Engineer: The target is a thermonuclease family protein from Desulfovibrionaceae: MDAVVMRIVDGDTIIVDIPDLPPVIGKNIGIRISGCDTPELHDKRPEMRTLAIQAKHFVTTLLQGRKIRLKNIKRGKYFRLIADVEVGESSLSTLLIDKGFARPYSGGKRNW

The starting antibody Fv, numbered sequentially along each chain (HC heavy, LC light), is: VH: QVQLKQSDAELVKPGASVKISCKASGYIFAYYAMHWVKQKPEQGLDWIGYILPVYGETKYNEKFKDKVTLTADKSSSTASMHLNSLTSEDSAVYFCKRVLGYVDYWGQGTTLTVSS VL: DILMTQSHKFMSTSVGDRVSITCKASQDVRYLLAWYQQKPGRSPKVLIYSASNRHTGVPDRFTGSGSGTDFTLTISNVQSEDLTDYFCQQDVSTNLTFGVGTKLELK

Folding the sequences together gives this model.
């Protein structure tokens, strides 16, 4: 499913428009990146806040204002979707994990 | 503090195999990719590949895929690089590196000398 | 693979001078480029990340600029400890690629 990135909330959450959907459900949709977890922007630990800011910056630099492809889309909470984002031959979650912006995550307790 | 301690320098004969190790401390080893980089004297850096220990996932530079095998032992927090069928072209300093966002941490390097 | 090209393998300079080292990527890497310094017998150290951001503790005389495919590391008021090797790395993909390096040497 194709989407246009409108803004980056943090390293693992983006806001998109999905043109192929009716506007009431296709505009300003939150996407949680599947399979990874980035630190919180408001983490009390300075080094974790820095990493969270860097993760957001990396995703912004890579995706902001660009057309992307969503895969393996699942329903999340609060009208969010959970999806994989394609980046070249890889996924955004793979890039984030491999570059140390995120840890692997498939649900359950977050461990930062 | 993050530390990557590599195994000692190796002097080996052509045709042999060698294992270079990288012991990590100061972070959760399983969750971060370990990269390997080759540097010959007076030359640039060649990326060899990485391993993500939590999944055992590896990726190799095509140039090294038949030369190198990467492994990780989560219980000892040790990444290892196995080089086979050594030639003089494999003589180099080999680094492990761990990336944390825009910043990385490097091992001290392991000098491999392949000499007849 | 994204090829990183540094056009000058060697550059001569003097203490107090301003020098610029260039790096070209074979395709658009946006701002996702790092500059490294490496002293003899030492591991590389990151100076600049994301094209223009100085890493903690890096002196103000080091300035990164550029985007897309063309990048520059500028060293103002060169010091004797700066006479060493510099190379770029793209940060877009997991397949890391490096420039071959530029050695600054005393004129």
């Amino acid at each position: 499913m194709d989407a246009v990135v409108m803004r980056i909330v943090d390293g693992d959450t983006i806001i998109v428009d999905i043109p192929d959907l009716p506007p009431v459900i296709g505009k300003n949709i939150g996407i949680r990146i599947s399979g990874c977890d980035t630190p919180e922007l408001h983490d009390k630990r300075p080094e974790m806040r820095t990493l969270a800011i860097q993760a957001k910056h990396f995703v912004t630099t890579l995706l902001q204002g660009r057309k992307i492809r969503l895969k393996n889309i699942k329903r999340g909470k609060y009208f969010r979707l959970i999806a994989d984002v394609e980046v070249g031959e890889s996924s955004l979650s793979t890039l984030l994990i491999d570059k140390g912006f995120a840890r692997p995550y498939s649900g359950g307790k977050r461990n930062w | 503090q993050v530390q990557l301690k590599q195994s000692d320098a190796e002097l080996v004969k052509p045709g042999a195999s060698v294992k270079i190790s990288c012991k990590a401390s100061g972070y959760i080893f399983a969750y971060y990719a370990m990269h390997w980089v080759k540097q010959k004297p007076e030359q640039g850096l060649d990326w060899i590949g990485y391993i993500l220990p939590v999944y055992g996932e590896t990726k190799y530079n095509e140039k090294f895929k038949d030369k190198v095998t990467l492994t990780a032992d989560k219980s000892s927090s040790t990444a290892s690089m196995h080089l086979n069928s050594l030639t003089s072209e494999d003589s180099a300093v080999y680094f492990c590196k761990r990336v944390l966002g825009y910043v990385d941490y490097w091992g001290q390097g392991t000098t491999l000398t392949v000499s007849s | 693979d994204i090829l990183m090209t540094q056009s000058h393998k060697f550059m001569s300079t003097s203490v107090g001078d301003r020098v610029s080292i260039t790096c070209k990527a074979s395709q658009d890497v946006r701002y996702l480029l790092a500059w490294y310094q490496q002293k003899p017998g030492r591991s590389p150290k990151v100076l600049i990340y994301s094209a223009s951001n100085r890493h903690t503790g890096v002196p103000d005389r080091f300035t990164g600029s550029g985007s897309g495919t063309d990048f520059t590391l500028t060293i103002s008021n060169v010091q004797s400890e700066d006479l060493t090797d510099y190379f770029c790395q793209q940060d877009v993909s997991t397949n890391l690629t490096f420039g071959v390096g530029t050695k600054l040497e005393l004129k």

Analyst: All structures and binding effects here are computed, not measured.

Engineer: What happens with HC Gly101Tyr + LC Arg30Gln?

Analyst: The pair is strongly disfavored by the calculation. In the starting design, HC Gly101 in CDR-H3 makes a backbone hydrogen bond with target Lys99, and LC Arg30 lies against target Thr61 and Arg66. The candidate has no reliable placement. Tyrosine may crowd that close backbone approach, but either change could be responsible.

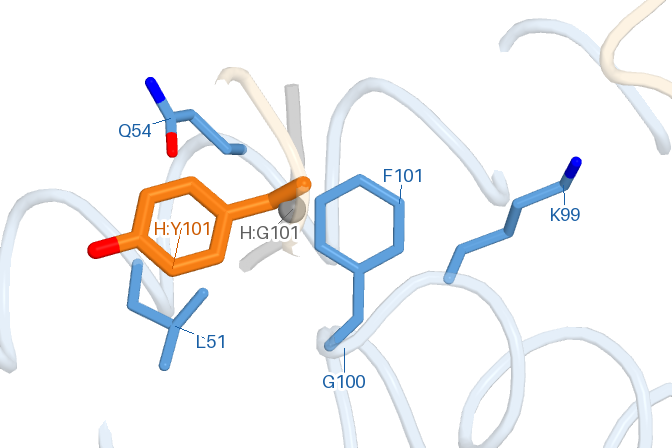
HC Gly101Tyr near target Lys99 and Phe101, with the old side chain gray, the new one orange and target residues blue. The close-ups each come from a single predicted structure, whose polar contacts are dashed; the text goes by what most predictions agree on, which may be fewer bonds.

Engineer: And HC Gly101Ala + HC Tyr102Gly?

Analyst: That is also heavily disfavored, with no trustworthy binding mode. HC Tyr102 normally rests against target Gln54, His57, Phe58 and Phe101, hydrogen bonding to the first three. Glycine removes the ring and hydroxyl, a plausible cause, though the alanine is not tested separately.

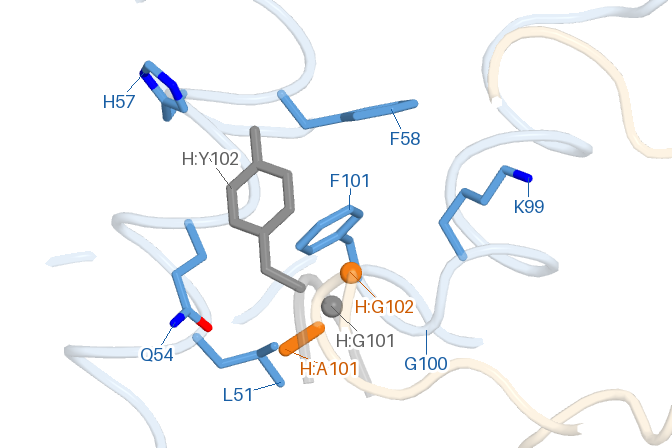
HC Tyr102Gly + HC Gly101Ala beside target Gln54, His57, Phe58 and Phe101.

Engineer: How about HC Tyr102Val + LC Tyr31His + LC Leu32Phe + LC Ser50Gly?

Analyst: The calculation disfavors it by a wide margin, and the complex is again uncertain. Valine cannot match the reach of HC Tyr102. The other changes disturb LC Tyr31 on target Thr61, LC Leu32 on Phe58 and Thr61, and LC Ser50 at the edge of His57, so the blame cannot be assigned.

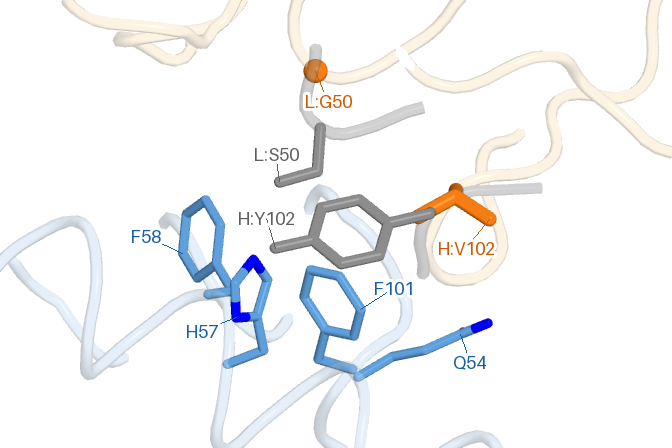
HC Tyr102Val + LC Ser50Gly near target His57 and Phe58.

Engineer: What does HC Leu100Phe + LC Ser93Gly do?

Analyst: It comes out about level, so the starting design remains the incumbent. At HC 100, phenylalanine keeps leucine's contact with target Leu51 and adds Glu47 and Met48, to no evident benefit. LC 93 bonds to target Lys99 through its backbone, which glycine can still do.

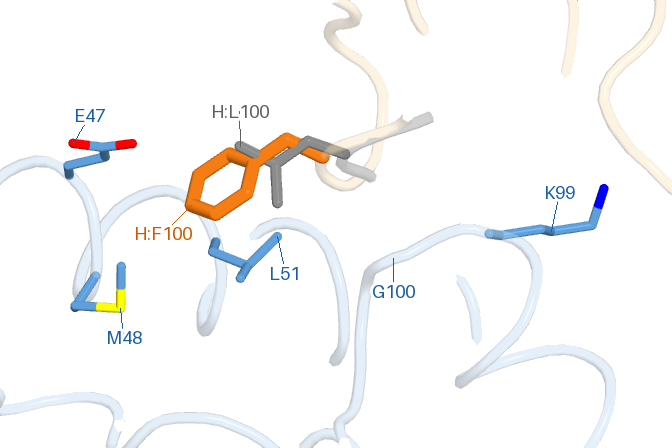
HC Leu100Phe with target Glu47, Met48 and Leu51.

Engineer: What about HC Tyr31Asp + HC Tyr32Arg in CDR-H1?

Analyst: Neither favored nor disfavored, and the incumbent stays. The tyrosines cover target Gly100, Arg103 and Pro104, with HC Tyr32 hydrogen bonding to Arg103. In their place, aspartate forms a salt bridge with Arg103 while arginine brings a like charge beside it. Gains and losses may cancel.

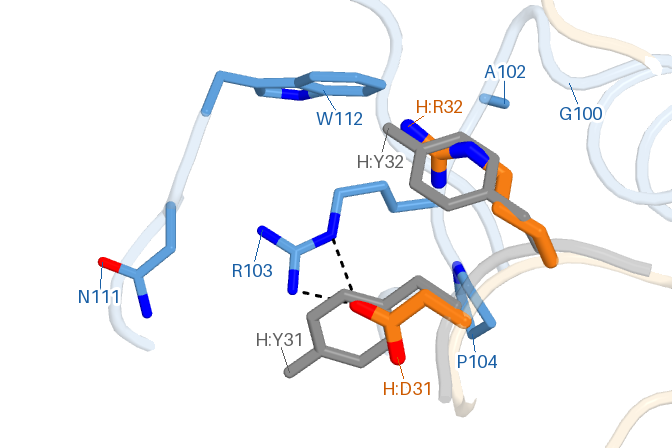
HC Tyr32Arg + HC Tyr31Asp around target Arg103 and Pro104.

Engineer: How does HC Gly101Ala + LC Asp28Tyr fare?

Analyst: It is sharply disfavored. HC Ala101 keeps the backbone bond to target Lys99 and gains contact with Gln54 and Phe101, but HC Tyr102 loses its bond to Gln54 and its packing on His57. LC Asp28 only grazes target Arg66, and tyrosine finds no stable partner. Either a disturbed CDR-H3 or the missing negative charge could matter.

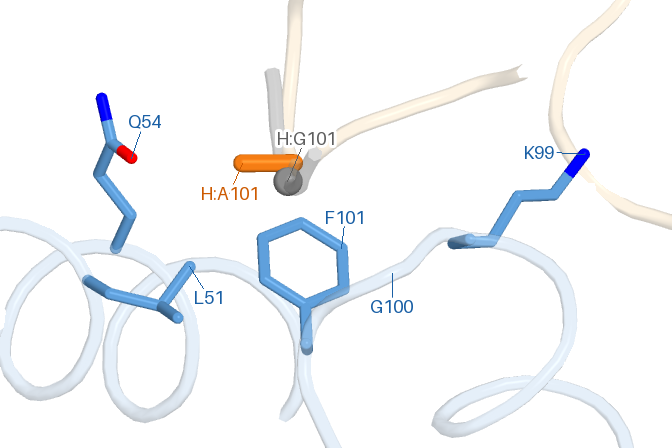
HC Gly101Ala near target Gln54, Lys99 and Phe101.

Engineer: And HC Leu52Met + HC Tyr55Leu in CDR-H2?

Analyst: The calculation strongly disfavors this and cannot place the antibody reliably. HC Leu52 sits on target Ile97, and HC Tyr55 on Pro104. Both replacements are hydrophobic, so shape may matter here, though the contacts give no firm explanation.

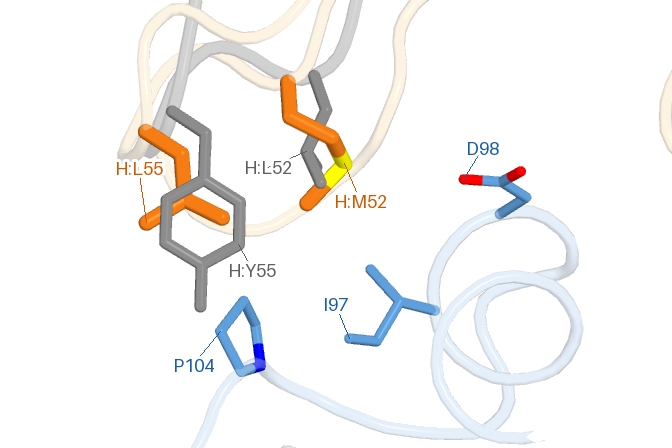
HC Leu52Met + HC Tyr55Leu by target Ile97, Asp98 and Pro104.

Engineer: What comes of HC Tyr31Asn + LC Tyr31Thr?

Analyst: This candidate is favored and becomes the incumbent. The HC tyrosine lay against target Arg103 and Pro104, and the LC tyrosine against Thr61, whereas the smaller replacements only brush the surface. HC Tyr32 also lets go of Arg103, while LC Thr94 gains a hydrogen bond to target Asp98. Less bulk may let the antibody seat differently, but the contacts explain little of the gain.

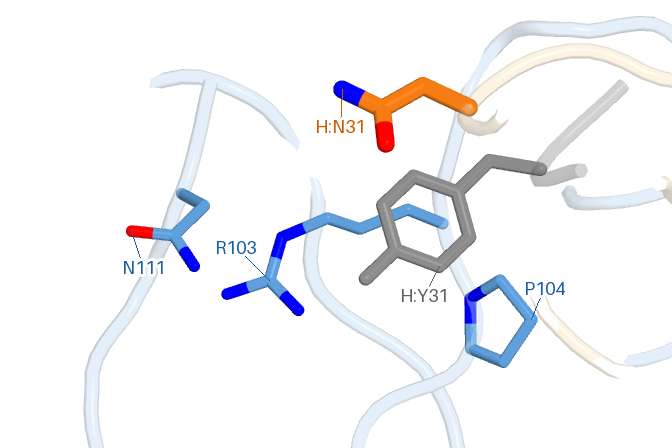
HC Tyr31Asn near target Arg103, Pro104 and Asn111.

Engineer: On that background, HC Tyr55Arg + HC Leu100Asn?

Analyst: The calculation favors it, and both changes carry forward. HC Arg55 lies on target Pro104 as tyrosine did, probably using its long aliphatic stem, and HC Val54 now joins it there. HC Asn100 gives up leucine's packing on target Leu51 and makes only glancing contacts, suggesting that a hydrophobe is unnecessary there. Neither change can take sole credit.

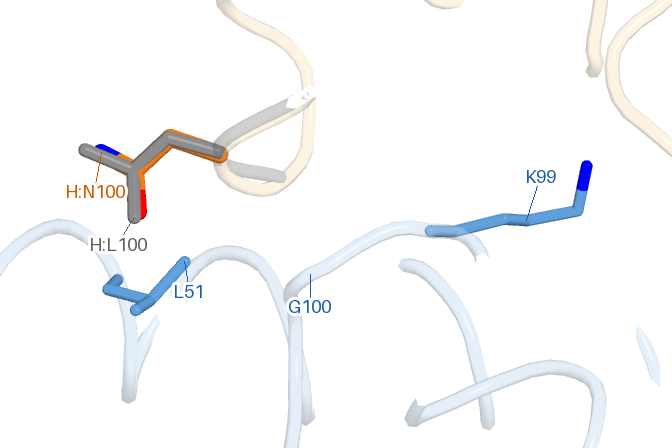
HC Leu100Asn with target Leu51, Lys99 and Gly100.

Engineer: What about HC Leu52Phe + HC Tyr102Gly?

Analyst: It is disfavored by a large margin. HC Gly102 retains none of tyrosine's contacts with target Gln54, His57, Phe58 and Phe101. HC Phe52 still touches target Ile97, but positions 52, 54 and 55 all come off Pro104. Two patches are damaged at once, and either might explain the drop.

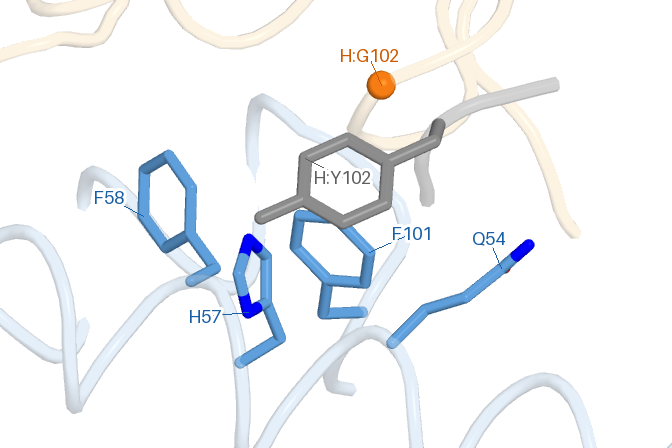
HC Tyr102Gly facing target Gln54, His57, Phe58 and Phe101.

Engineer: And HC Ala33Ile + HC Val99Ile + HC Gly101Ala + LC Ser93Thr?

Analyst: The set is favored, giving a new incumbent. HC Ile33 packs against target Asp98, which alanine hardly reached, and HC Ile99 stays on Lys99. HC Ala101 adds contact with target Phe101, and both it and LC Thr93 preserve their backbone bonds to Lys99. HC Arg55 gains a bond to the target Gly35 backbone, although HC Tyr102 loses its bond to Gln54.

Each change adds a little carbon, so together they may fill small gaps. Alanine at HC 101 is evidently acceptable in this setting, despite appearing in earlier disfavored candidates.

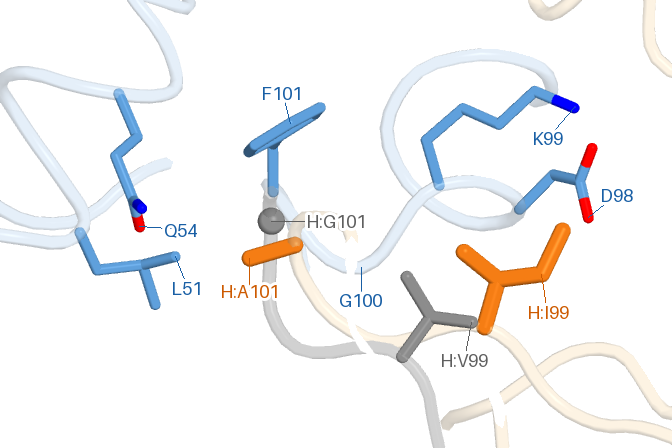
HC Gly101Ala + HC Val99Ile around target Asp98, Lys99 and Phe101.

Engineer: What is the outcome for LC Arg30Asp + LC Thr94Met?

Analyst: It is strongly disfavored. In the incumbent, LC Arg30 spans target Thr61, Leu62 and Arg66 and bonds to the Leu62 backbone. Aspartate reaches only Thr61. LC Met94 keeps threonine's contacts with target Thr94, Leu95 and Asp98, but two salt bridges vanish, LC Asp28 to target Arg66 and LC Asp91 to target Lys99. Arginine's reach may be worth more than relieving its repulsion with Arg66.

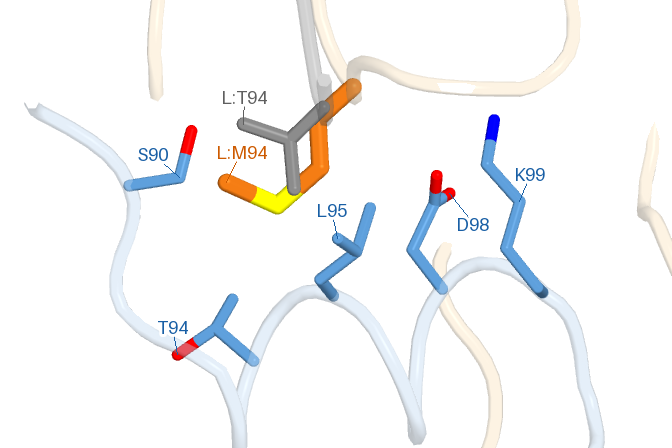
LC Thr94Met beside target Thr94, Leu95 and Asp98.

Engineer: How about HC Glu57Asp + LC Asp28Ser + LC Leu32Ile + LC Asp91Ser?

Analyst: The calculation disfavors that heavily too. The serines remove those same salt bridges, though LC Ser91 still hydrogen bonds to target Lys99. LC Ile32 keeps target Phe58 and Thr61 but loses Leu62, as do LC Arg30 and Val92. HC 57 loses only a marginal contact. The lost charge pairs and the uncovered Leu62 are the likely costs.

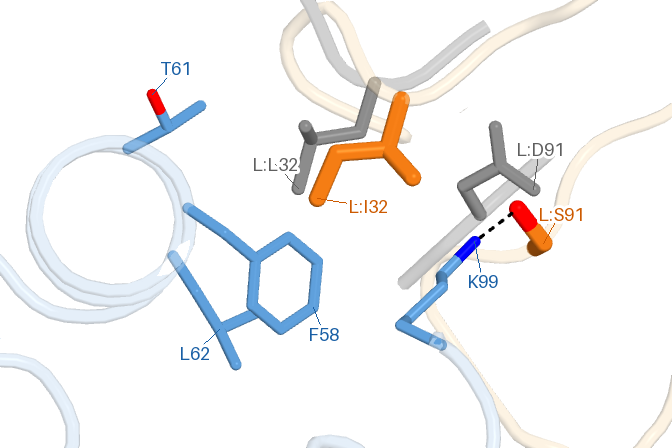
LC Leu32Ile + LC Asp91Ser with target Phe58, Thr61, Leu62 and Lys99.

Engineer: What does HC Ile28Thr + HC Arg55Lys give?

Analyst: Essentially a tie, so the incumbent stays. HC 28 gives up a faint contact with target Arg103. HC Lys55 only skims target Gly35 and Pro104, lacking arginine's hydrogen bond and packing, which suggests those contacts are not essential.

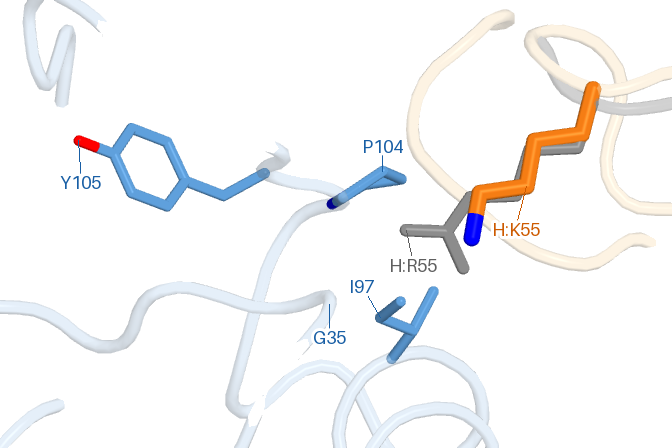
HC Arg55Lys near target Gly35 and Pro104.

Engineer: And LC Arg30Tyr + LC Leu32Lys?

Analyst: This pair is disfavored. LC Tyr30 hydrogen bonds to target Arg66 but loses Thr61 and the bond to the Leu62 backbone. LC Lys32 keeps target Phe58 and Leu62, trading packing on Thr61 for a hydrogen bond. The LC Asp28 salt bridge also disappears. A charge may suit this largely hydrophobic patch less well than leucine.

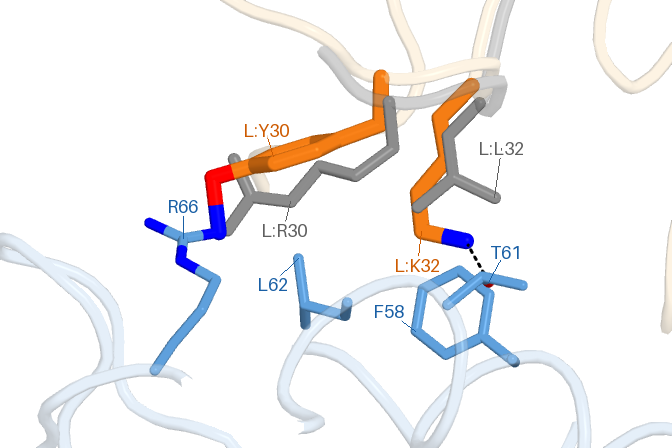
LC Arg30Tyr + LC Leu32Lys against target Phe58, Thr61, Leu62 and Arg66.

Engineer: What about HC Arg55Tyr + LC Asn95Gln?

Analyst: The calculation disfavors it. Tyrosine stays on target Pro104 but loses the bond to Gly35, and LC 95 has no lasting target contact either way. Since lysine was tolerated without that bond, positive charge or flexibility may be what counts at HC 55, though an indirect effect of the glutamine is possible.

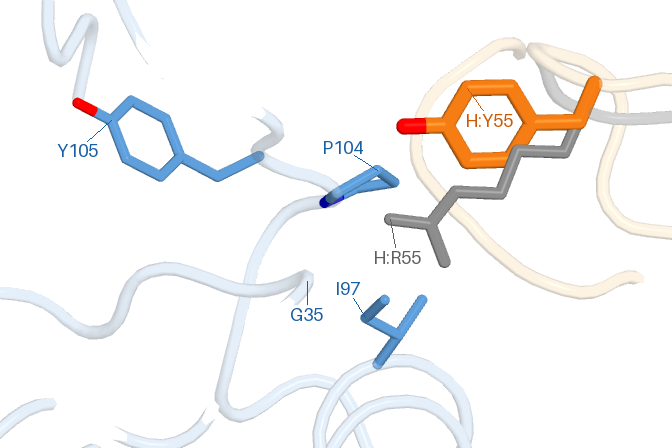
HC Arg55Tyr by target Gly35 and Pro104.

Engineer: Which design is best overall?

Analyst: The one carrying HC Tyr31Asn + HC Ala33Ile + HC Tyr55Arg + HC Val99Ile + HC Leu100Asn + HC Gly101Ala + LC Tyr31Thr + LC Ser93Thr. It is strongly favored over the start, with a confidently predicted interface: VH: QVQLKQSDAELVKPGASVKISCKASGYIFANYIMHWVKQKPEQGLDWIGYILPVRGETKYNEKFKDKVTLTADKSSSTASMHLNSLTSEDSAVYFCKRINAYVDYWGQGTTLTVSS VL: DILMTQSHKFMSTSVGDRVSITCKASQDVRTLLAWYQQKPGRSPKVLIYSASNRHTGVPDRFTGSGSGTDFTLTISNVQSEDLTDYFCQQDVTTNLTFGVGTKLELK

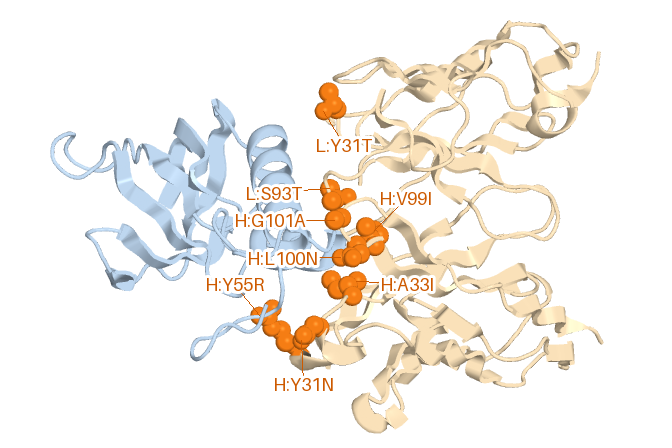
The whole final complex, target pale blue and binder pale orange, with side chains that differ from the start as orange spheres.

Engineer: So what does this target want from a binder?

Analyst: The predictions favor a close fit around target Asp98, Lys99 and Phe101. That means isoleucines at HC 33 and 99, a small residue at HC 101, tyrosine at HC 102, aspartate at LC 91, and backbone bonds to Lys99 from HC 101 and LC 93.

On one flank, they favor LC Leu32 and Arg30 over target Phe58, Thr61 and Leu62, with LC Asp28 pairing with Arg66. On the other, they favor HC Leu52 on target Ile97 and a long basic side chain at HC 55 near Pro104. Smaller polar residues serve at HC 31, HC 100 and LC 31.

They argue against shrinking HC Tyr102, putting a large ring at HC 101, replacing HC Leu52, LC Arg30 or LC Leu32, and removing the two LC aspartates. Because every candidate combines changes, these preferences are inferred from sets rather than established one residue at a time.